# Design review: a nanobody against CymR

Target, the HTH-type transcriptional regulator CymR from Bacillota: MRITQETDYAFRIVSYLAKNEGKVVGASQIAENEGVTKRFTLRILRKLNLAGITDAKRGSKGGYYLKKPKEDITLYDVIVAVDGPIVINRCLQGDDFCTKNKVSEVKNCKFHITLATVQSNIIKMFKNQTIDNFI

Starting nanobody (VHH): QVQLQESGGGLVQPGGSLRLSCAASGSISDILAVGWYRQTPGNQRELVATIDFDDKINYADSLKGRFTISRENAENTVYLQMNSLKPEDTAIYYCKYEYDSDSDGLSDYWGQGTQVTVSS

Predicted complex (target, then binder):
Amino acid sequence: MRITQETDYAFRIVSYLAKNEGKVVGASQIAENEGVTKRFTLRILRKLNLAGITDAKRGSKGGYYLKKPKEDITLYDVIVAVDGPIVINRCLQGDDFCTKNKVSEVKNCKFHITLATVQSNIIKMFKNQTIDNFI
Amino acid sequence: QVQLQESGGGLVQPGGSLRLSCAASGSISDILAVGWYRQTPGNQRELVATIDFDDKINYADSLKGRFTISRENAENTVYLQMNSLKPEDTAIYYCKYEYDSDSDGLSDYWGQGTQVTVSS
């Protein structure tokens, strides 16, 4: 597991919108202020919109804004929107990814159980951090 | 304002082919999506095909396999290749560009339309 460049930029974009809560912000303004190309900014804003984190107002007086309060957006929400759910090991991706154990036996594997606990704790840590803490 | 120039329509026999083109004057970096729509008298415009920002293509289900959308970024032009044309494909075809520009924000621009007639 690693945080991608796209997720890193998404954190910047969401926190910039949080600093401007109550306003709509153009894509070029976001890009310039956060050091991201306009094209990459638009790609991330699309993913954030599909996840219900941001929305857009059309027209010359339009722009982008947070769809949820900044206190309700977690770092995990942003990670999922851009990179999908955190998975730290192949055996946690689905029932048949273990090369040693069949599906019915994986729930008894001590490595699987331990890694599932570690993954759950990582997810909980990101869910405990909201965007308003970073502005 | 973005200016659109459509071409390639006309009269064709059933089973024939046409290639529509639509050139746009706006900045390529501001394009969010491009596409083709069509309209028959008394009806709303209906989707034919789109290419979105990530080059993902969507076609209307009824047109699968017969129409192909593509674009040429160097000329800021979108194309619609229409094969195996049927009388029910007779319509006015419109290109649409969706932009996010500094001056106009999120905005849609439509061509004037080009007539496609498939003789029965």
């Amino acid at each position: 597991m690693r945080i991608t460049q796209e997720t890193d930029y998404a954190f910047r974009i969401v926190s910039y919108l949080a600093k401007n809560e109550g306003k709509v912000v153009g894509a070029s303004q976001i890009a310039e202020n956060e050091g991201v190309t306009k094209r990459f900014t638009l790609r991330i804003l699309r993913k954030l919109n599909l996840a219900g984190i941001t929305d857009a107002k059309r027209g010359s007086k339009g722009g982008y804004y947070l769809k949820k309060p900044k206190e309700d957006i977690t770092l995990y929400d942003v990670i999922v929107a851009v990179d999908g759910p955190i998975v730290i090991n192949r055996c946690l991706q689905g029932d048949d990814f273990c090369t040693k154990n069949k599906v019915s036996e994986v729930k008894n594997c001590k490595f699987h159980i331990t890694l599932a606990t570690v993954q759950s704790n990582i997810i909980k840590m990101f869910k405990n951090q909201t965007i308003d803490n970073f502005i | 304002q973005v200016q659109l120039q459509e071409s390639g329509g006309g009269l064709v026999q059933p089973g024939g082919s046409l290639r529509l083109s639509c050139a746009a004057s706006g900045s390529i970096s501001d394009i969010l999506a491009v596409g083709w729509y069509r309209q028959t008298p008394g009806n709303q415009r209906e989707l034919v095909a789109t290419i979105d920002f990530d080059d993902k293509i969507n076609y209307a289900d009824s047109l699968k396999g017969r129409f192909t959308i593509s674009r040429e970024n160097a000329e800021n032009t979108v194309y619609l290749q229409m094969n195996s044309l049927k009388p029910e494909d007779t319509a006015i075809y419109y290109c649409k560009y969706e932009y996010d520009s500094d001056s106009d924000g999120l905005s849609d621009y439509w061509g004037q339309g080009t007539q496609v007639t498939v003789s029965s």

The site on CymR was rich in basic residues. Its helices supplied K38, R39, R43, R46 and K47, along with hydrophobic L42 and small A27 and S28. Beside them lay a loop carrying R58, G59 and S60, and a strand carrying Y64. The starting nanobody met this surface with acidic side chains from all three CDRs, some hydrophobic packing, and backbone hydrogen bonds from CDR3.

The structures were modelled, and every effect on binding described here came from a computed score with no experiment behind it. Numbering runs sequentially along each chain and follows no antibody scheme. In each round, edits were made to the best design so far, called the parent sequence.

## Round 1: F53I

In CDR2, F53 rested against the target's R39 and R43 and formed a backbone hydrogen bond to R39. Replacing it with isoleucine was predicted to boost binding greatly, and the variant became the parent sequence.

I53 packed against the target's R39, L42, R43 and R46, and its backbone hydrogen bond went to R43. The nanobody's I28 also gained a backbone hydrogen bond to R39. A compact, branched side chain probably nestled better than a flat ring between the leucine and the nonpolar stems of the arginines.

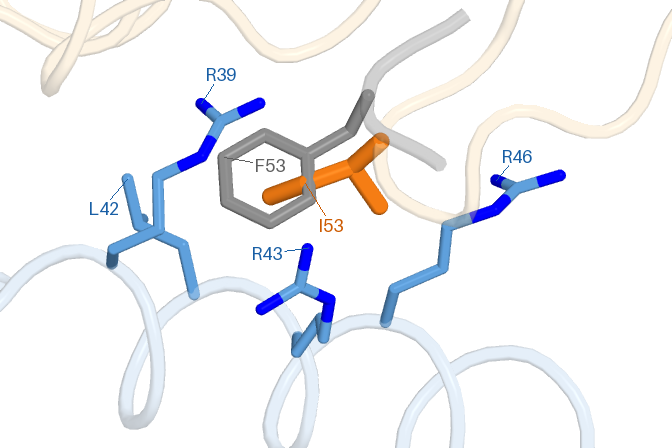
F53I near the target's R39, L42, R43 and R46, with the old side chain in gray, the new one in orange and target residues in blue. In every panel, a dashed line is a polar contact in that particular model; a bond that most other predictions lack is treated as absent in the text.

## Round 2: G105F

G105 in CDR3, which only brushed the target's G59 and S60, was changed to phenylalanine. The variant underperformed badly in silico and was dropped.

F105 packed against the target's G26, G62 and G63 and bonded backbone to backbone with G59. However, its neighbours D104 and L106 lost their main-chain bonds to the target's S60 and G59. New links from the nanobody's D54 to K47 and L106 to R58 did not compensate. Adding a side chain apparently shifted how CDR3 lay against the target's loop.

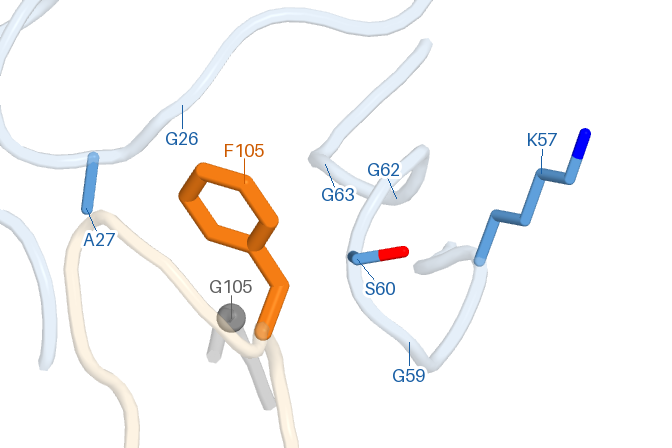
G105F beside the target's G26, G59, S60, G62 and G63.

## Round 3: D54E, E98D and D108E

These edits kept the charges but changed their reach. D54 in CDR2 formed a salt bridge with the target's R43, while E98 and D108 in CDR3 each paired with its R58. The combination was inferior by the score, so the parent sequence stood.

E54 kept its bridge and added packing against the target's K47. D98, though, made no lasting contact, and E108 only grazed R58. Losing the bridges to R58 was the likeliest cost, although no edit was tested alone.

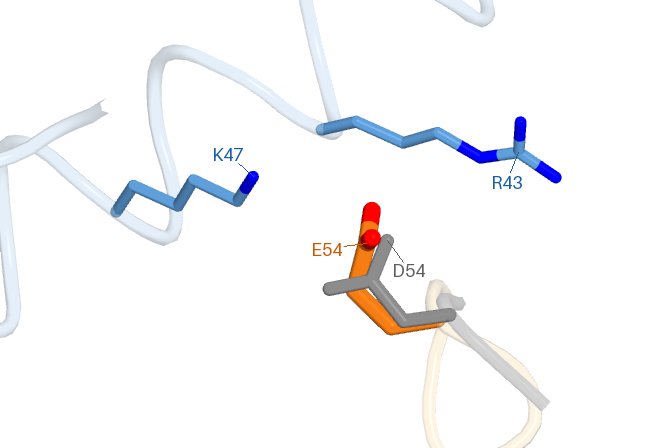
D54E with the target's R43 and K47.

## Round 4: I53Y

The nanobody's I53, seated among the target's R39, L42, R43 and R46, was exchanged for tyrosine. This was predicted to diminish binding sharply, and isoleucine stayed.

The variant could not be placed reliably on CymR, so its contacts were unknown. Both aromatic residues tried here trailed isoleucine, suggesting that the spot suited a smaller aliphatic group. Tyrosine's hydroxyl may have made the fit harder still.

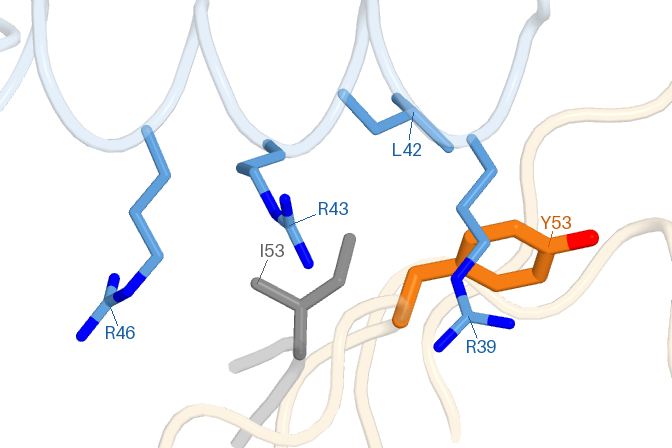
I53Y among the target's R39, L42, R43 and R46.

## Round 5: L32A, L106Y and S107L

L32 in CDR1 leaned on the target's L42. In CDR3, L106 packed against the target's R58 and shared a backbone hydrogen bond with G59, while S107 lightly touched both. With all three edited, the design was far inferior by the score and was set aside.

No dependable binding mode emerged. Removing hydrophobic bulk from CDR1 or crowding CDR3 could have been responsible, but the effects could not be separated.

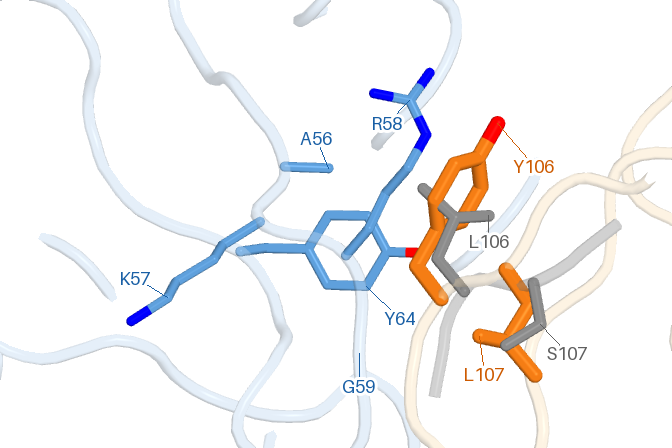
L106Y and S107L near the target's R58, G59 and Y64.

## Round 6: D30Y, D100I and G105L

D30 in CDR1 formed a salt bridge with the target's K38. In CDR3, D100 packed against the target's L42 and Y64 and made hydrogen bonds to Y64 and, through the backbone, K38. G105 skimmed the target's loop. The triple variant fell far below the parent sequence in silico and was discarded.

Its position on the target was uncertain. It had shed two negative charges facing a basic surface and had also given position 105 a side chain, either of which might have hurt.

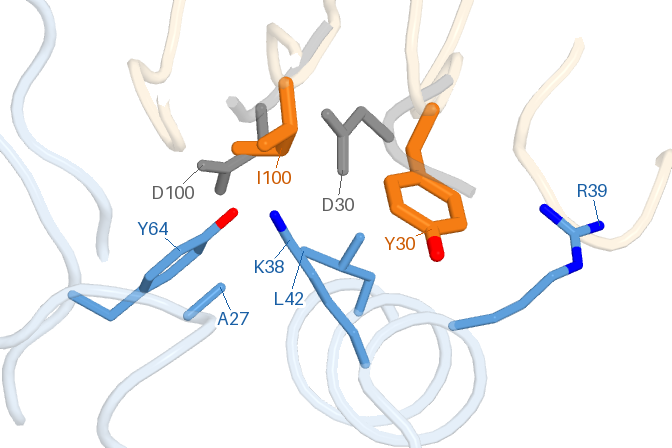
D100I and D30Y with the target's K38, R39, L42 and Y64.

## Round 7: S29A

S29 in CDR1, in slight contact with the target's R39 and L42, became alanine. Predicted binding was essentially unchanged, and the parent sequence was retained.

A29 brushed the same residues, so the serine hydroxyl seemed to contribute little in this design.

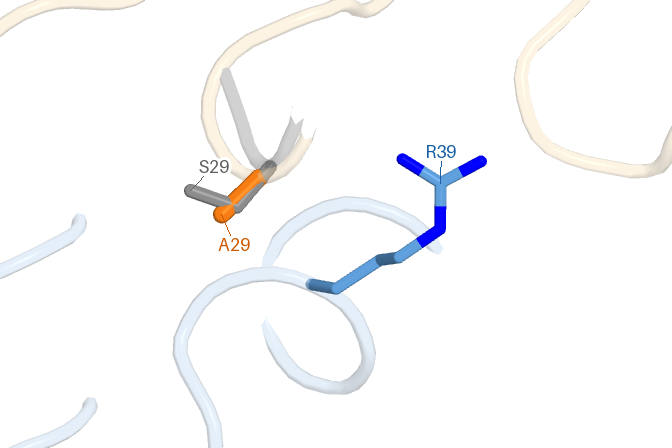
S29A next to the target's R39.

## Round 8: G105R

The nanobody's G105, at the edge of the target's G59 and S60, was replaced by arginine. The edit was predicted to diminish binding severely and was not kept.

R105 bonded to the backbones of the target's G59 and G62 and packed against G62. As with phenylalanine, the nanobody's D104 and L106 lost their main-chain bonds to S60 and G59. The same loss with such different side chains suggested that CDR3 needed glycine's small size or flexibility here.

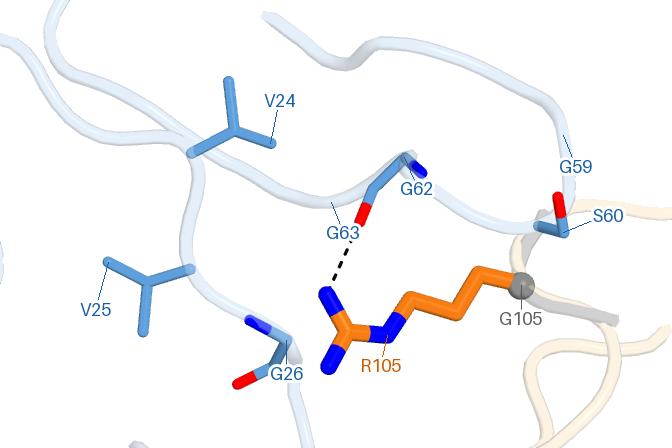
G105R near the target's G26, G59, S60, G62 and G63.

## Round 9: L32M

L32 in CDR1, which packed against the target's L42, was changed to methionine. The variant outperformed the parent sequence in silico and replaced it.

M32 kept that packing, and the nanobody's S29 gained a backbone hydrogen bond to the target's R39. The more flexible side chain may have let CDR1 settle differently, but the contacts gave no firm explanation.

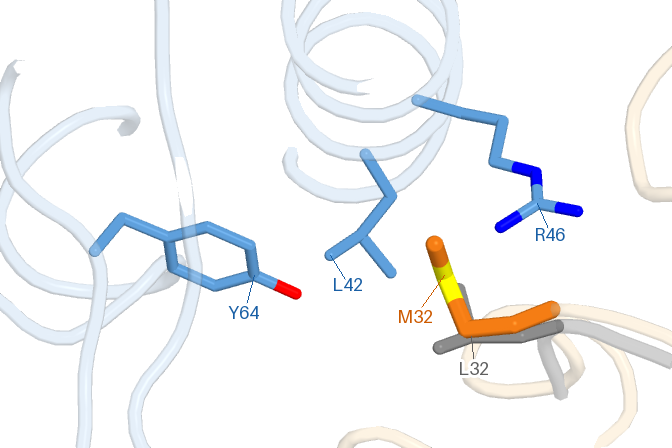
L32M with the target's L42, R46 and Y64.

## Round 10: E98Q

In CDR3, E98 formed a salt bridge with the target's R58. Glutamine, similar in shape but uncharged, proved far inferior by the score, and glutamate remained.

The modelled complex was too uncertain to show contacts. Because the edit changed little besides charge, the pairing with R58 was probably an important anchor.

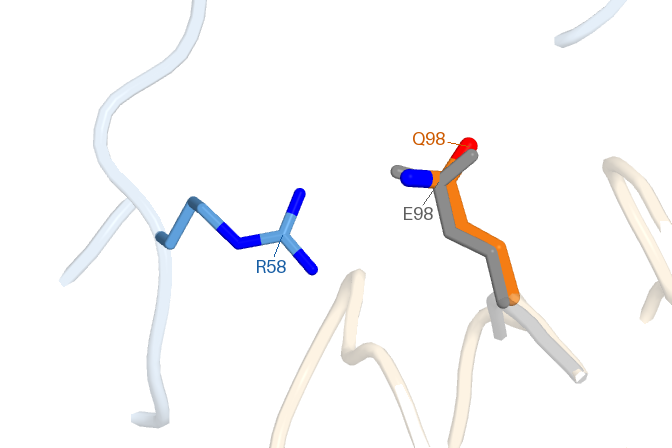
E98Q near the target's R58, with the variant overlaid on the parent sequence's pose.

## Round 11: A33N, D100H and S107Y

A33 in CDR1 had no consistent contact with the target. In CDR3, D100 engaged the target's K38, L42 and Y64, and S107 grazed its R58 and G59. Together, the edits were predicted to boost binding, and all three were carried forward.

N33 packed against the target's R46. H100 preserved the packing with L42 and Y64 and the hydrogen bond to Y64, though not the bond to K38. Y107 lay against the target's G59 and hydrogen-bonded to the backbone of S60. In CDR1, D30 switched its salt bridge from K38 to R39, while I28 and S29 lost their backbone bonds to R39. Broader packing plausibly outweighed the losses, but no single edit could be credited.

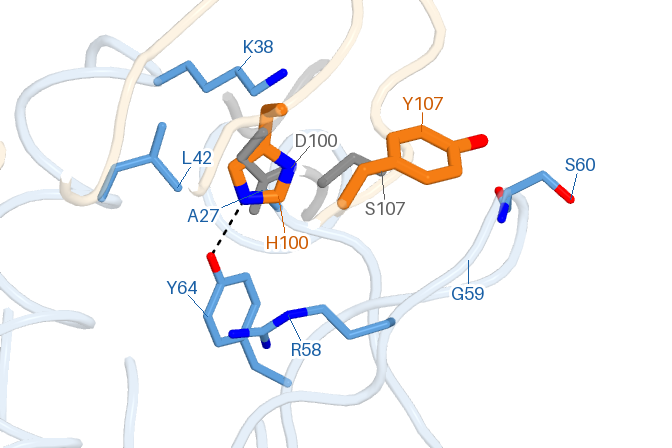
D100H and S107Y with the target's K38, L42, R58, G59, S60 and Y64.

## Round 12: M32V

The nanobody's M32, resting on the target's L42, was shortened to valine. The two designs were about level by the score, so methionine stayed.

V32 lost the L42 packing and only skimmed the target's R46 and Y64, while the nanobody's H100 gained packing against K38. That gain may have offset the loss. In this background, direct contact between position 32 and L42 appeared dispensable.

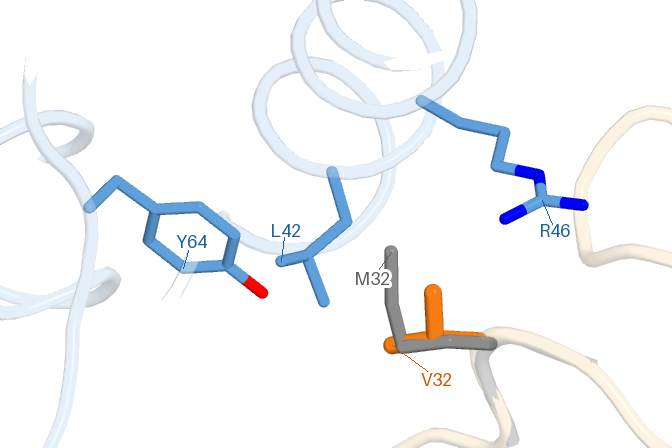
M32V beside the target's L42, R46 and Y64.

## Round 13: L106Q

L106 in CDR3 packed against the target's R58 and bonded backbone to backbone with G59. Its glutamine variant underperformed by a wide margin in silico and was dropped.

Q106 kept those interactions, and added packing against the target's Y64 and a hydrogen bond to the backbone of G63. The contacts therefore did not explain the decline. Possibly, burying a polar amide cost more than its new bond returned.

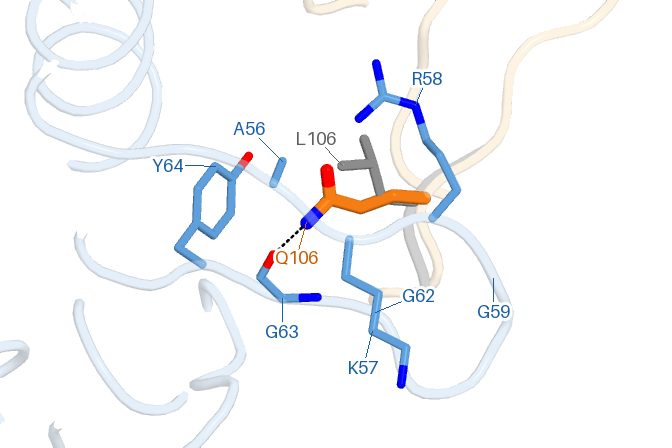
L106Q with the target's R58, G59, G63 and Y64.

## Round 14: E98W

The nanobody's E98, paired with the target's R58, was replaced by tryptophan. Binding was predicted to diminish steeply, and the parent sequence stood.

No trustworthy complex was obtained. Tryptophan can stack against arginine, but here it evidently did not substitute for the salt bridge. Together with the aspartate and glutamine variants, this pointed to a need for both glutamate's charge and its reach.

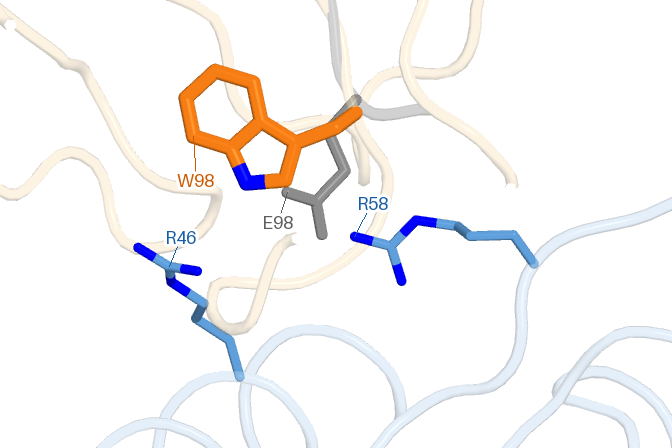
E98W near the target's R46 and R58, with the variant overlaid on the parent sequence's pose.

## Round 15: G105K, L106K and Y107F

In CDR3, G105 brushed the target's loop, L106 engaged its R58 and G59, and Y107 packed against G59 and bonded to the backbone of S60. Editing all three gave a design that was greatly inferior by the score and was not adopted.

Its placement was unreliable. The edits removed the glycine and the tyrosine hydroxyl and brought two lysines toward an already basic surface. Each was a plausible liability, and none was isolated.

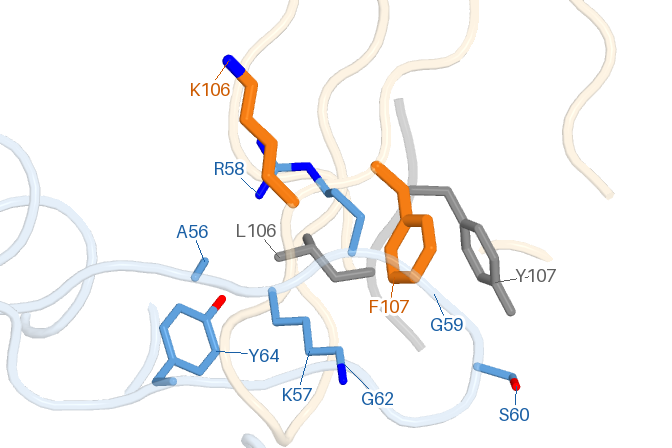
L106K and Y107F near the target's R58, G59, S60 and Y64, with the variant overlaid on the parent sequence's pose.

## The final design

The best design came from round 11 and carried L32M, A33N, F53I, D100H and S107Y. It far outperformed the starting nanobody in silico, and its interface was modelled with confidence.

Final nanobody: QVQLQESGGGLVQPGGSLRLSCAASGSISDIMNVGWYRQTPGNQRELVATIDIDDKINYADSLKGRFTISRENAENTVYLQMNSLKPEDTAIYYCKYEYHSDSDGLYDYWGQGTQVTVSS

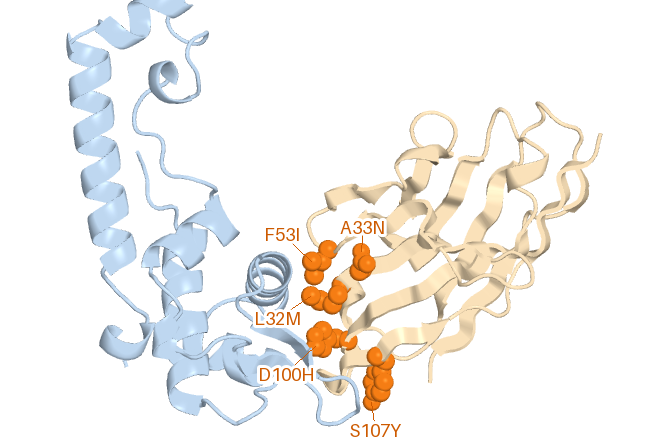
The whole final complex, with CymR in pale blue, the nanobody in pale orange and side chains that differ from the start as orange spheres.

## What CymR wants from a binder

The predictions favored acidic side chains facing the target's basic residues. In the final model, the nanobody's D30 paired with R39, D52 with R46, D54 with R43 and K47, D104 with K38, and E98 and D108 with R58. Of these, E98 had the clearest support.

They also favored a compact, branched hydrophobe at nanobody position 53, over the target's L42 and the surrounding arginines. Along the target's R58 to S60 loop, CDR3 fared best with glycine at 105 and leucine at 106. The nanobody's N33, H100 and Y107 were favored as a set. Position 32 accepted methionine or valine, and position 29 serine or alanine.

The changes to avoid, by these predictions, were aromatic rings at 53, bulky side chains at 105, a polar replacement at 106, and any loss of charge or reach at 98. Extra contacts alone were a poor guide, especially when they displaced the backbone pairing between CDR3 and the target's loop.